Designing a nanobody against mycothiol maleylpyruvate isomerase

The target, mycothiol maleylpyruvate isomerase from Amycolatopsis: MADWTRRLAHEFAIHRLDAESALAEPPVTRYRTEFAEDGIDEFLAFLTPRRARPSGREGIVQVSTDTRTWTVLLQPDGPPMLGEGVPDLTLAGPADEVYRALWGRPNHAENVGDATLLEPLAAP

The starting nanobody, numbered sequentially along its chain: QVQLVESGGGSVQPGGSLRLSCVVSGYTSSISAMGWFRQVPGKGLEWVSGIERKPNPAYYADSVKGRFTISQDNAKNTVYLQMNSLKPEDTAMYYCAALELHPRLGHSIGYWGKGTQVTVSS

The predicted pose of the binder on its target:
């Protein structure tokens, strides 16, 4: 699949979250699990490894949904990269909540371990 | 500012067709792409189709390829979704969305319509 199509779909989706947060009482939009997991994969496998700024921290973050797991290596002098290791932080929950968490939007994802490692991983 | 209004939803039997329209008011040359999403009851929001303004490549989710066609008429500031061979699983609220992409400025702006209901049932 063309990376630009994937990028566009998730760009649309993240702006939806911001539009909803401006409303006083709307139901919160939930994303379909497969769509949210695609968004998590795009974030971790494509977007974060291409960041110009280094993470500034060393650590291992496991990102888990009900059906999928990613392991992310934070590097002080480089961008986050997918890899393997025993996690210092596990970010877990339904795919919709984890997707929101990575994009720095309100969410109910659970952090187990060193929660300070989320900041260098998540979107600003 | 930019406002999106969808129309063309309705009820249809399986195998039928519908054409959705999305009229953009306040449309500017800075709109880079338009798209369709759907909110499936009990399952959540998912992307359906997108189209770039120029050049005009069109993109589709795997679940709708070959059945749905996105198109645009820039003279009317309108984007269309032709939906053929409709199935009960296509039942959803369909939303139109627009993006202004400003990659050199490092930001984008998104706009969303209020949606139009499509119901496919016998």
């Amino acid at each position: 699949m063309a990376d630009w199509t994937r990028r566009l779909a998730h760009e649309f989706a993240i702006h939806r979250l911001d539009a909803e947060s401006a409303l006083a009482e709307p139901p919160v939009t939930r994303y379909r699990t497969e769509f949210a997991e695609d968004g998590i994969d795009e974030f971790l496998a494509f977007l974060t490894p291409r960041r110009a700024r280094p993470s500034g921290r060393e650590g291992i973050v496991q990102v888990s949904t009900d059906t999928r797991t990613w392991t992310v290596l934070l590097q002080p002098d480089g961008p986050p990269m997918l890899g393997e290791g025993v996690p210092d932080l596990t970010l877990a929950g339904p795919a919709d909540e984890v997707y929101r968490a990575l994009w720095g939007r309100p969410n109910h994802a659970e952090n187990v371990g060193d929660a300070t490692l989320l900041e260098p991983l998540a979107a600003p | 500012q930019v406002q999106l209004v969808e129309s063309g939803g309705g009820s249809v039997q399986p195998g039928g067709s519908l054409r959705l329209s999305c009229v953009v008011s306040g449309y500017t040359s800075s709109i880079s792409a338009m798209g369709w999403f759907r909110q499936v009851p009990g399952k959540g929001l998912e992307w359906v189709s997108g189209i770039e303004r120029k050049p005009n490549p069109a993109y589709y989710a795997d679940s709708v390829k070959g059945r749905f066609t996105i198109s645009q008429d820039n003279a009317k500031n309108t984007v269309y979704l032709q939906m053929n061979s409709l199935k009960p699983e296509d039942t959803a609220m369909y939303y139109c969305a627009a993006l202004e992409l400003h990659p050199r400025l490092g930001h984008s702006i998104g706009y969303w319509g209020k949606g139009t209901q499509v119901t496919v049932s016998s």

Nothing here was measured experimentally; all structures and binding effects are computational predictions.

1. The first candidate carried N56L in the nanobody's CDR2, where the asparagine had no steady contact with the target. Binding was predicted to be on par with the starting design, which remained the current lead. Leucine made no lasting contact either, so its hydrophobic surface probably had nothing to pack against.

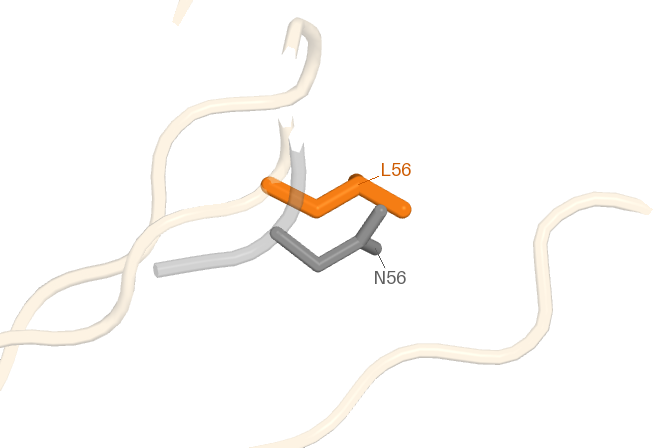
N56L, with no target residue near enough to draw; close-ups show old side chains in gray, new ones in orange and target residues in blue. Throughout, dashed lines are the polar contacts of just the one model drawn; a bond that most other predictions lack is treated as absent in the text.

2. This candidate combined Y59P in CDR2 with I109L and G110R in CDR3. Y59 had packed against target W4 and T5, while I109 and G110 only grazed target H15. Under these substitutions, interaction was predicted to be strongly disfavoured, and no reliable bound structure emerged. Proline restricts the backbone and arginine adds bulk and charge, but the loss could not be assigned to any one change.

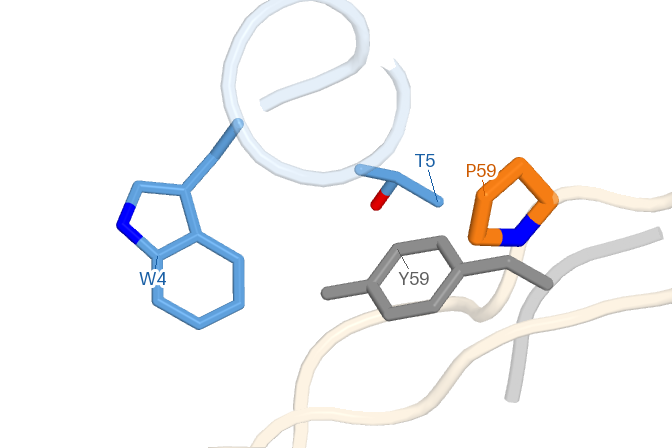
Y59P beside target W4 and T5.

3. Next came Y59F, S108D and G110E. Y59 had rested on target W4 and T5; in CDR3, S108 had hydrogen-bonded to target E11 and H15, and G110 had brushed H15. Introduced into the current lead, the set produced a large predicted loss in binding, with no dependable model of the complex. Two new carboxylates near the target's acidic E11 may have been repelled, although neither was tested alone.

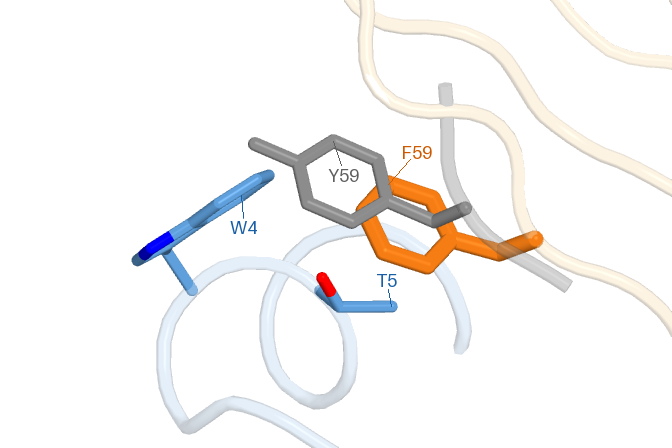
Y59F beside target W4 and T5.

4. A33L in CDR1 was joined by P57Y in CDR2 and R104G in CDR3. Only A33 had a steady contact, with target L8. The candidate was predicted to bind far more loosely than the current lead and could not be placed with confidence. Leucine may have crowded L8, or exchanging a proline and adding a glycine may have altered the loops.

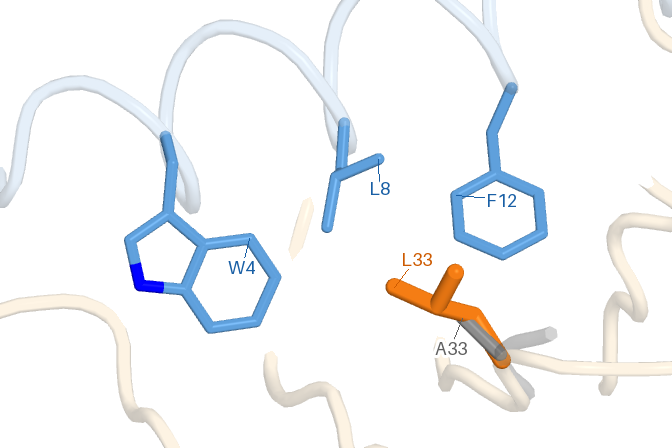
A33L with target W4, L8 and F12.

5. N56D returned to the CDR2 asparagine that lay clear of the target. Interaction was predicted to be essentially unaffected, and the current lead stood. Aspartate found no partner. With both a hydrophobic and a charged replacement tolerated, position 56 appeared to lie outside the interface.

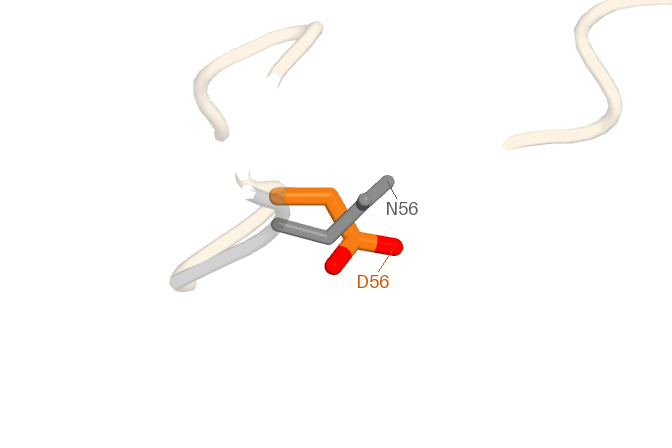
N56D, with no target residue close enough to be drawn.

6. This candidate carried G35W in CDR1, E52V in CDR2 and A97I in CDR3. G35 had lightly touched target F12, A97 had packed on that same ring, and E52 had lain against target W4. Together the substitutions produced a large predicted loss, leaving no trustworthy binding arrangement. Enlarging two small residues beside F12 plausibly filled the space that the ring needed.

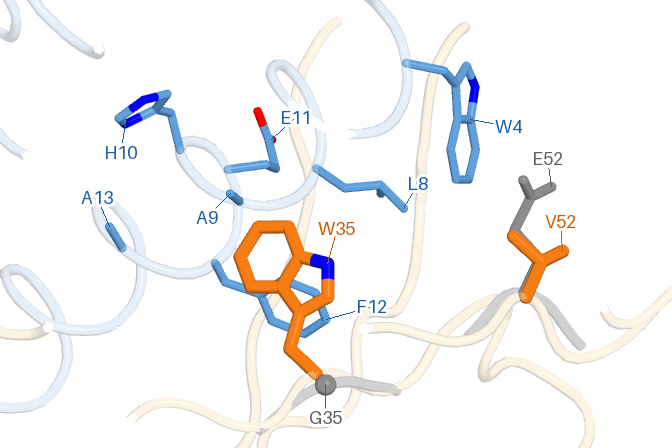
G35W and E52V laid onto the earlier design's pose, with target residues including W4, L8, E11 and F12.

7. L99V changed a CDR3 leucine that had packed against target E11 and F12. The modelled binding was far weaker than the current lead's, and the complex could not be reliably resolved. This time a single substitution was responsible. Valine is shorter and branches next to the backbone, so it may have failed to reach the target helix or disturbed the loop.

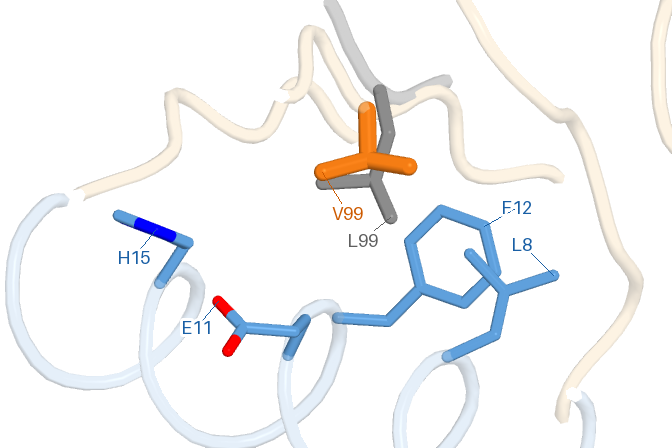
L99V with target L8, E11, F12 and H15.

8. G35A, E52H and L99K were made together. G35 had skimmed target F12, E52 had packed on W4, and L99 on E11 and F12. Interaction was predicted to be favoured, and this candidate became the current lead. K99 kept both packing contacts and added a salt bridge to E11, while the methyl group of A35 met F12. H52 only brushed W4 and L8. In the nanobody framework, Y95 lost its contact with target R16, and W112 its hydrogen bond to the F12 backbone. Lysine seemed well suited, offering a hydrocarbon stem for F12 and a positive tip for E11, but this candidate could not apportion the gain.

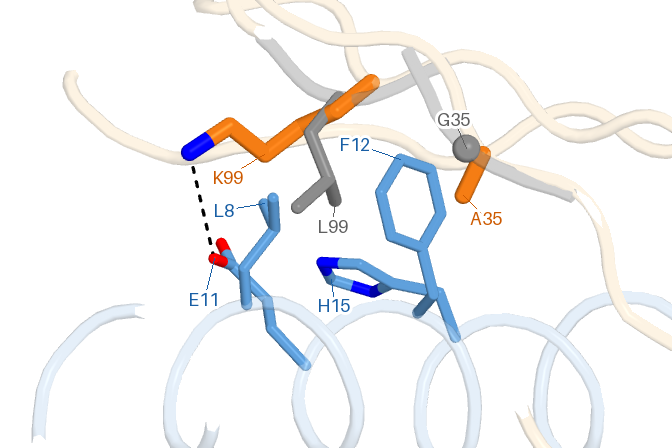
L99K and G35A with target L8, E11, F12 and H15.

9. Y59M replaced the CDR2 tyrosine lying against target W4 and T5. Introduced into the current lead, it produced no net change in predicted binding and was not kept. Methionine packed on the same two residues, suggesting that neither the tyrosine's ring nor its hydroxyl was essential.

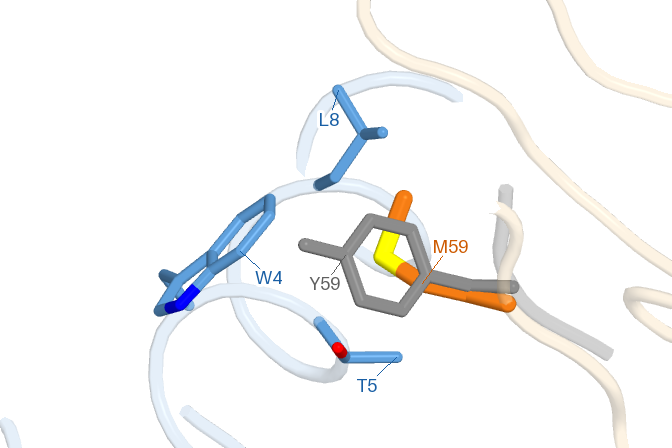
Y59M with target W4, T5 and L8.

10. The next candidate combined A35S, Y59L and G110S. A35 had packed on target F12 and Y59 on W4 and T5, while G110 had slight contact with H15. Binding was expected to be far looser than the current lead's, and no credible bound structure was obtained. A polar hydroxyl against F12 could have been costly, though the other two substitutions remained possible causes.

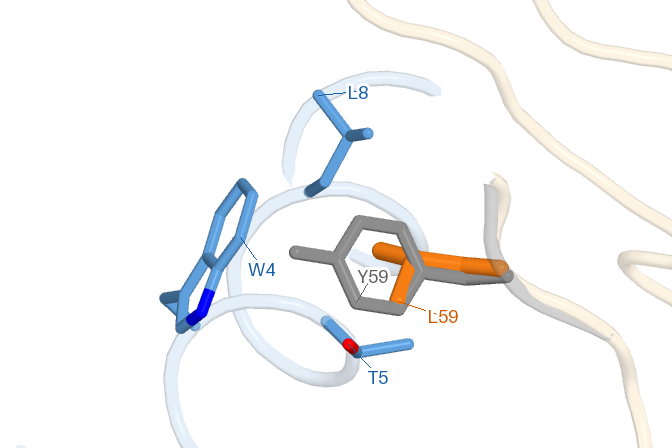
Y59L laid onto the earlier design's pose, with target W4, T5 and L8.

11. A33V altered the CDR1 alanine that now touched both L8 and F12 of the target. Interaction was predicted to be disfavoured, so the current lead stayed. Valine kept both contacts, and framework W47 gained one with target M1. However, framework F37 lost its packing on target F35, and S108 its hydrogen bond to E11. The extra bulk probably nudged the partners out of their fit, consistent with the earlier result involving A33L.

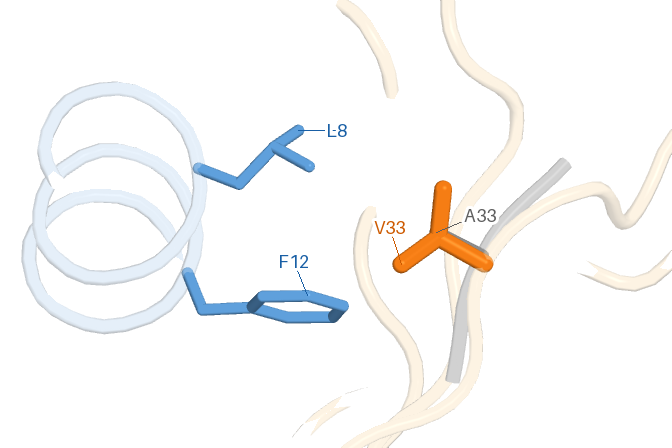
A33V with target L8 and F12.

12. M34A in CDR1 was combined with two reversions, H52E and K99L. M34 had only grazed target F12, H52 had grazed W4 and L8, and K99 had packed on E11 and F12 while pairing its charge with E11. The set produced a predicted loss in binding and was dropped. A34 remained marginal to F12, E52 packed on W4, S108 packed on E11, and W112 recovered its hydrogen bond to the F12 backbone. L99 preserved the packing but not the salt bridge, whose loss may have outweighed those additions.

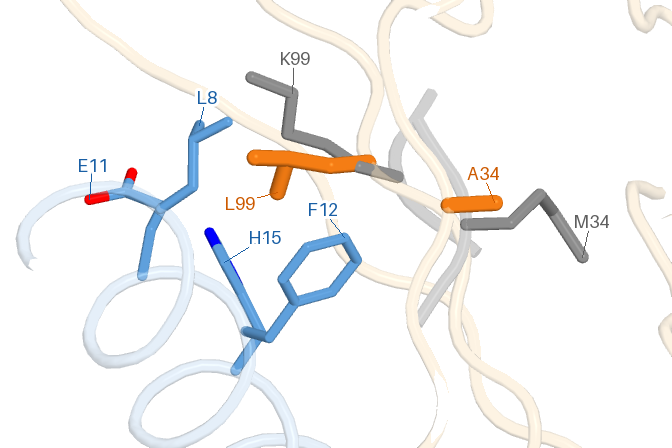
K99L and M34A with target L8, E11, F12 and H15.

13. K99L was then made alone, replacing the lysine that lay on target F12 and formed the salt bridge with E11. The candidate was predicted to bind more loosely than the current lead, so lysine stayed. Leucine packed on L8, E11 and F12, while H52 gained a hydrogen bond to W4 and Y95 regained target R16. Extra contacts evidently did not compensate for the missing charge pair, the clearest sign that K99 contributed to the predicted gain in candidate 8.

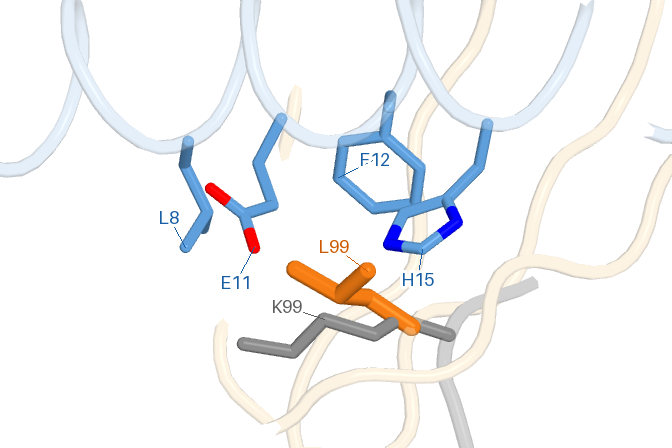
K99L with target L8, E11, F12 and H15.

14. This candidate carried Y59Q, A97L and S108N. Y59 had packed on target W4 and T5 and A97 on F12, while S108 had hydrogen-bonded to E11 and touched H15. Interaction was predicted to be strongly disfavoured, with no convincing placement on the target. As in candidate 6, a larger residue at 97 may have crowded F12, but neither candidate isolated that position.

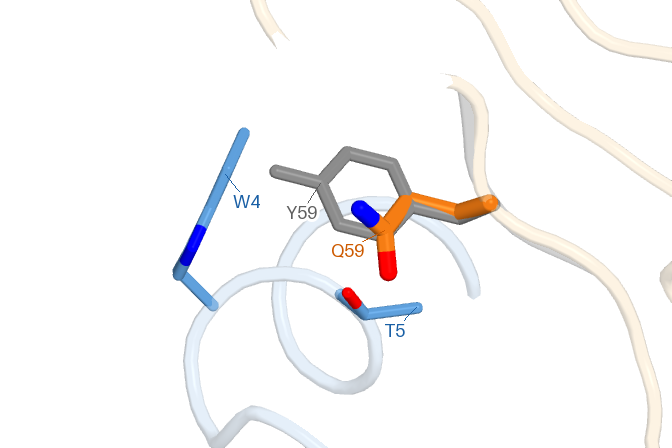
Y59Q laid onto the earlier design's pose, with target W4 and T5.

15. M34A was tried by itself, shortening the CDR1 methionine at the fringe of target F12. It produced a gain in predicted binding, and this candidate became the current lead. Alanine hardly touched F12 either, but W112 regained its hydrogen bond to the F12 backbone, as in candidate 12. The direct contacts did not explain the gain; a small adjustment within the nanobody may have improved the fit. The loss in candidate 12 therefore probably came from the reversions.

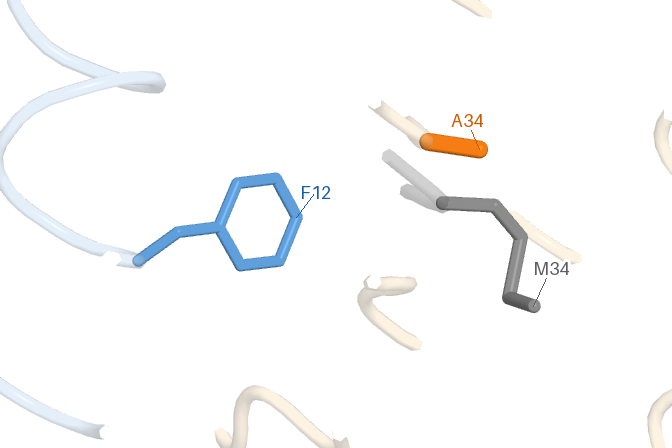
M34A near target F12.

16. Y59H, S108Q and G110L were introduced together. In the current lead, Y59 packed on target T5, S108 only skimmed E11 and H15, and the G110 backbone hydrogen-bonded to H15. Binding was predicted to be tighter, and the candidate became the current lead. H59 kept the packing on T5 and added a hydrogen bond to it. L110 retained the backbone bond and packed against E11, F12 and H15, whereas Q108 hardly reached E11. W47 also picked up target M1, and Y95 regained R16. Leucine plausibly covered helix surface that glycine had left open, and histidine suited the threonine hydroxyl, but their separate contributions were unknown.

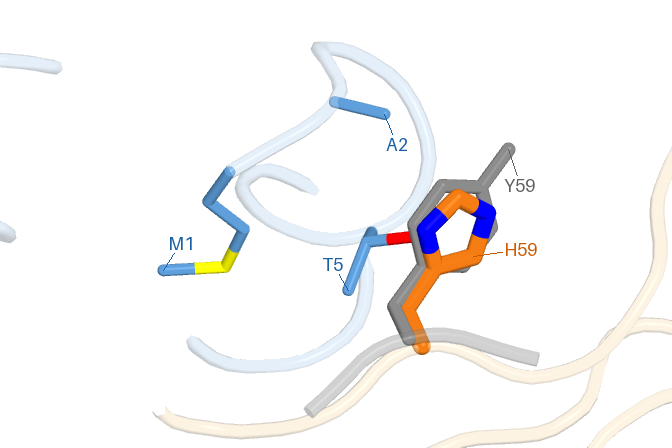
Y59H with target M1, A2 and T5.

Candidate 16 was the best design overall, with a confidently modelled interface and far better predicted binding than the start. It carried M34A, G35A, E52H, Y59H, L99K, S108Q and G110L.

Its sequence: QVQLVESGGGSVQPGGSLRLSCVVSGYTSSISAAAWFRQVPGKGLEWVSGIHRKPNPAHYADSVKGRFTISQDNAKNTVYLQMNSLKPEDTAMYYCAAKELHPRLGHQILYWGKGTQVTVSS

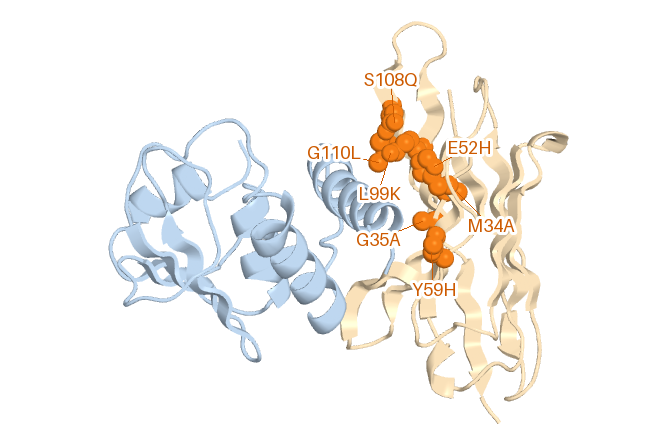
The final complex, with the target in pale blue, the nanobody in pale orange and side chains that differ from the start as orange spheres.

The predictions favoured a binder that enclosed F12 on the target helix running through T5 to R16. Nanobody A35, A97, F37, K99, L110 and W112 all packed on this residue. Small side chains were favoured at 33, 34 and 35 and retained at 97. Position 99 did best with lysine, long and positive enough to pair with target E11. The best design also had hydrophobic leucine at 110 and a hydrogen-bonding histidine at 59 facing target T5, although these arrived together.

The unaltered framework carried much of the remaining modelled interface. Aromatic F37 and W47 packed on target A9 and F35, and Y95 and W112 on R16. The L45 backbone hydrogen-bonded to target loop residues R30 and R32, and E46 formed a salt bridge with R32. These positions were never varied, so their preferences remained untested.

The predictions argued against valine at 33 or 99 and against giving up the lysine at 99. Less certainly, because the substitutions came in groups, they discouraged bulky residues at 35 and 97, serine at 35, and acidic residues at 108 and 110 near target E11. Neither substitution at 56, away from the target, offered any predicted benefit.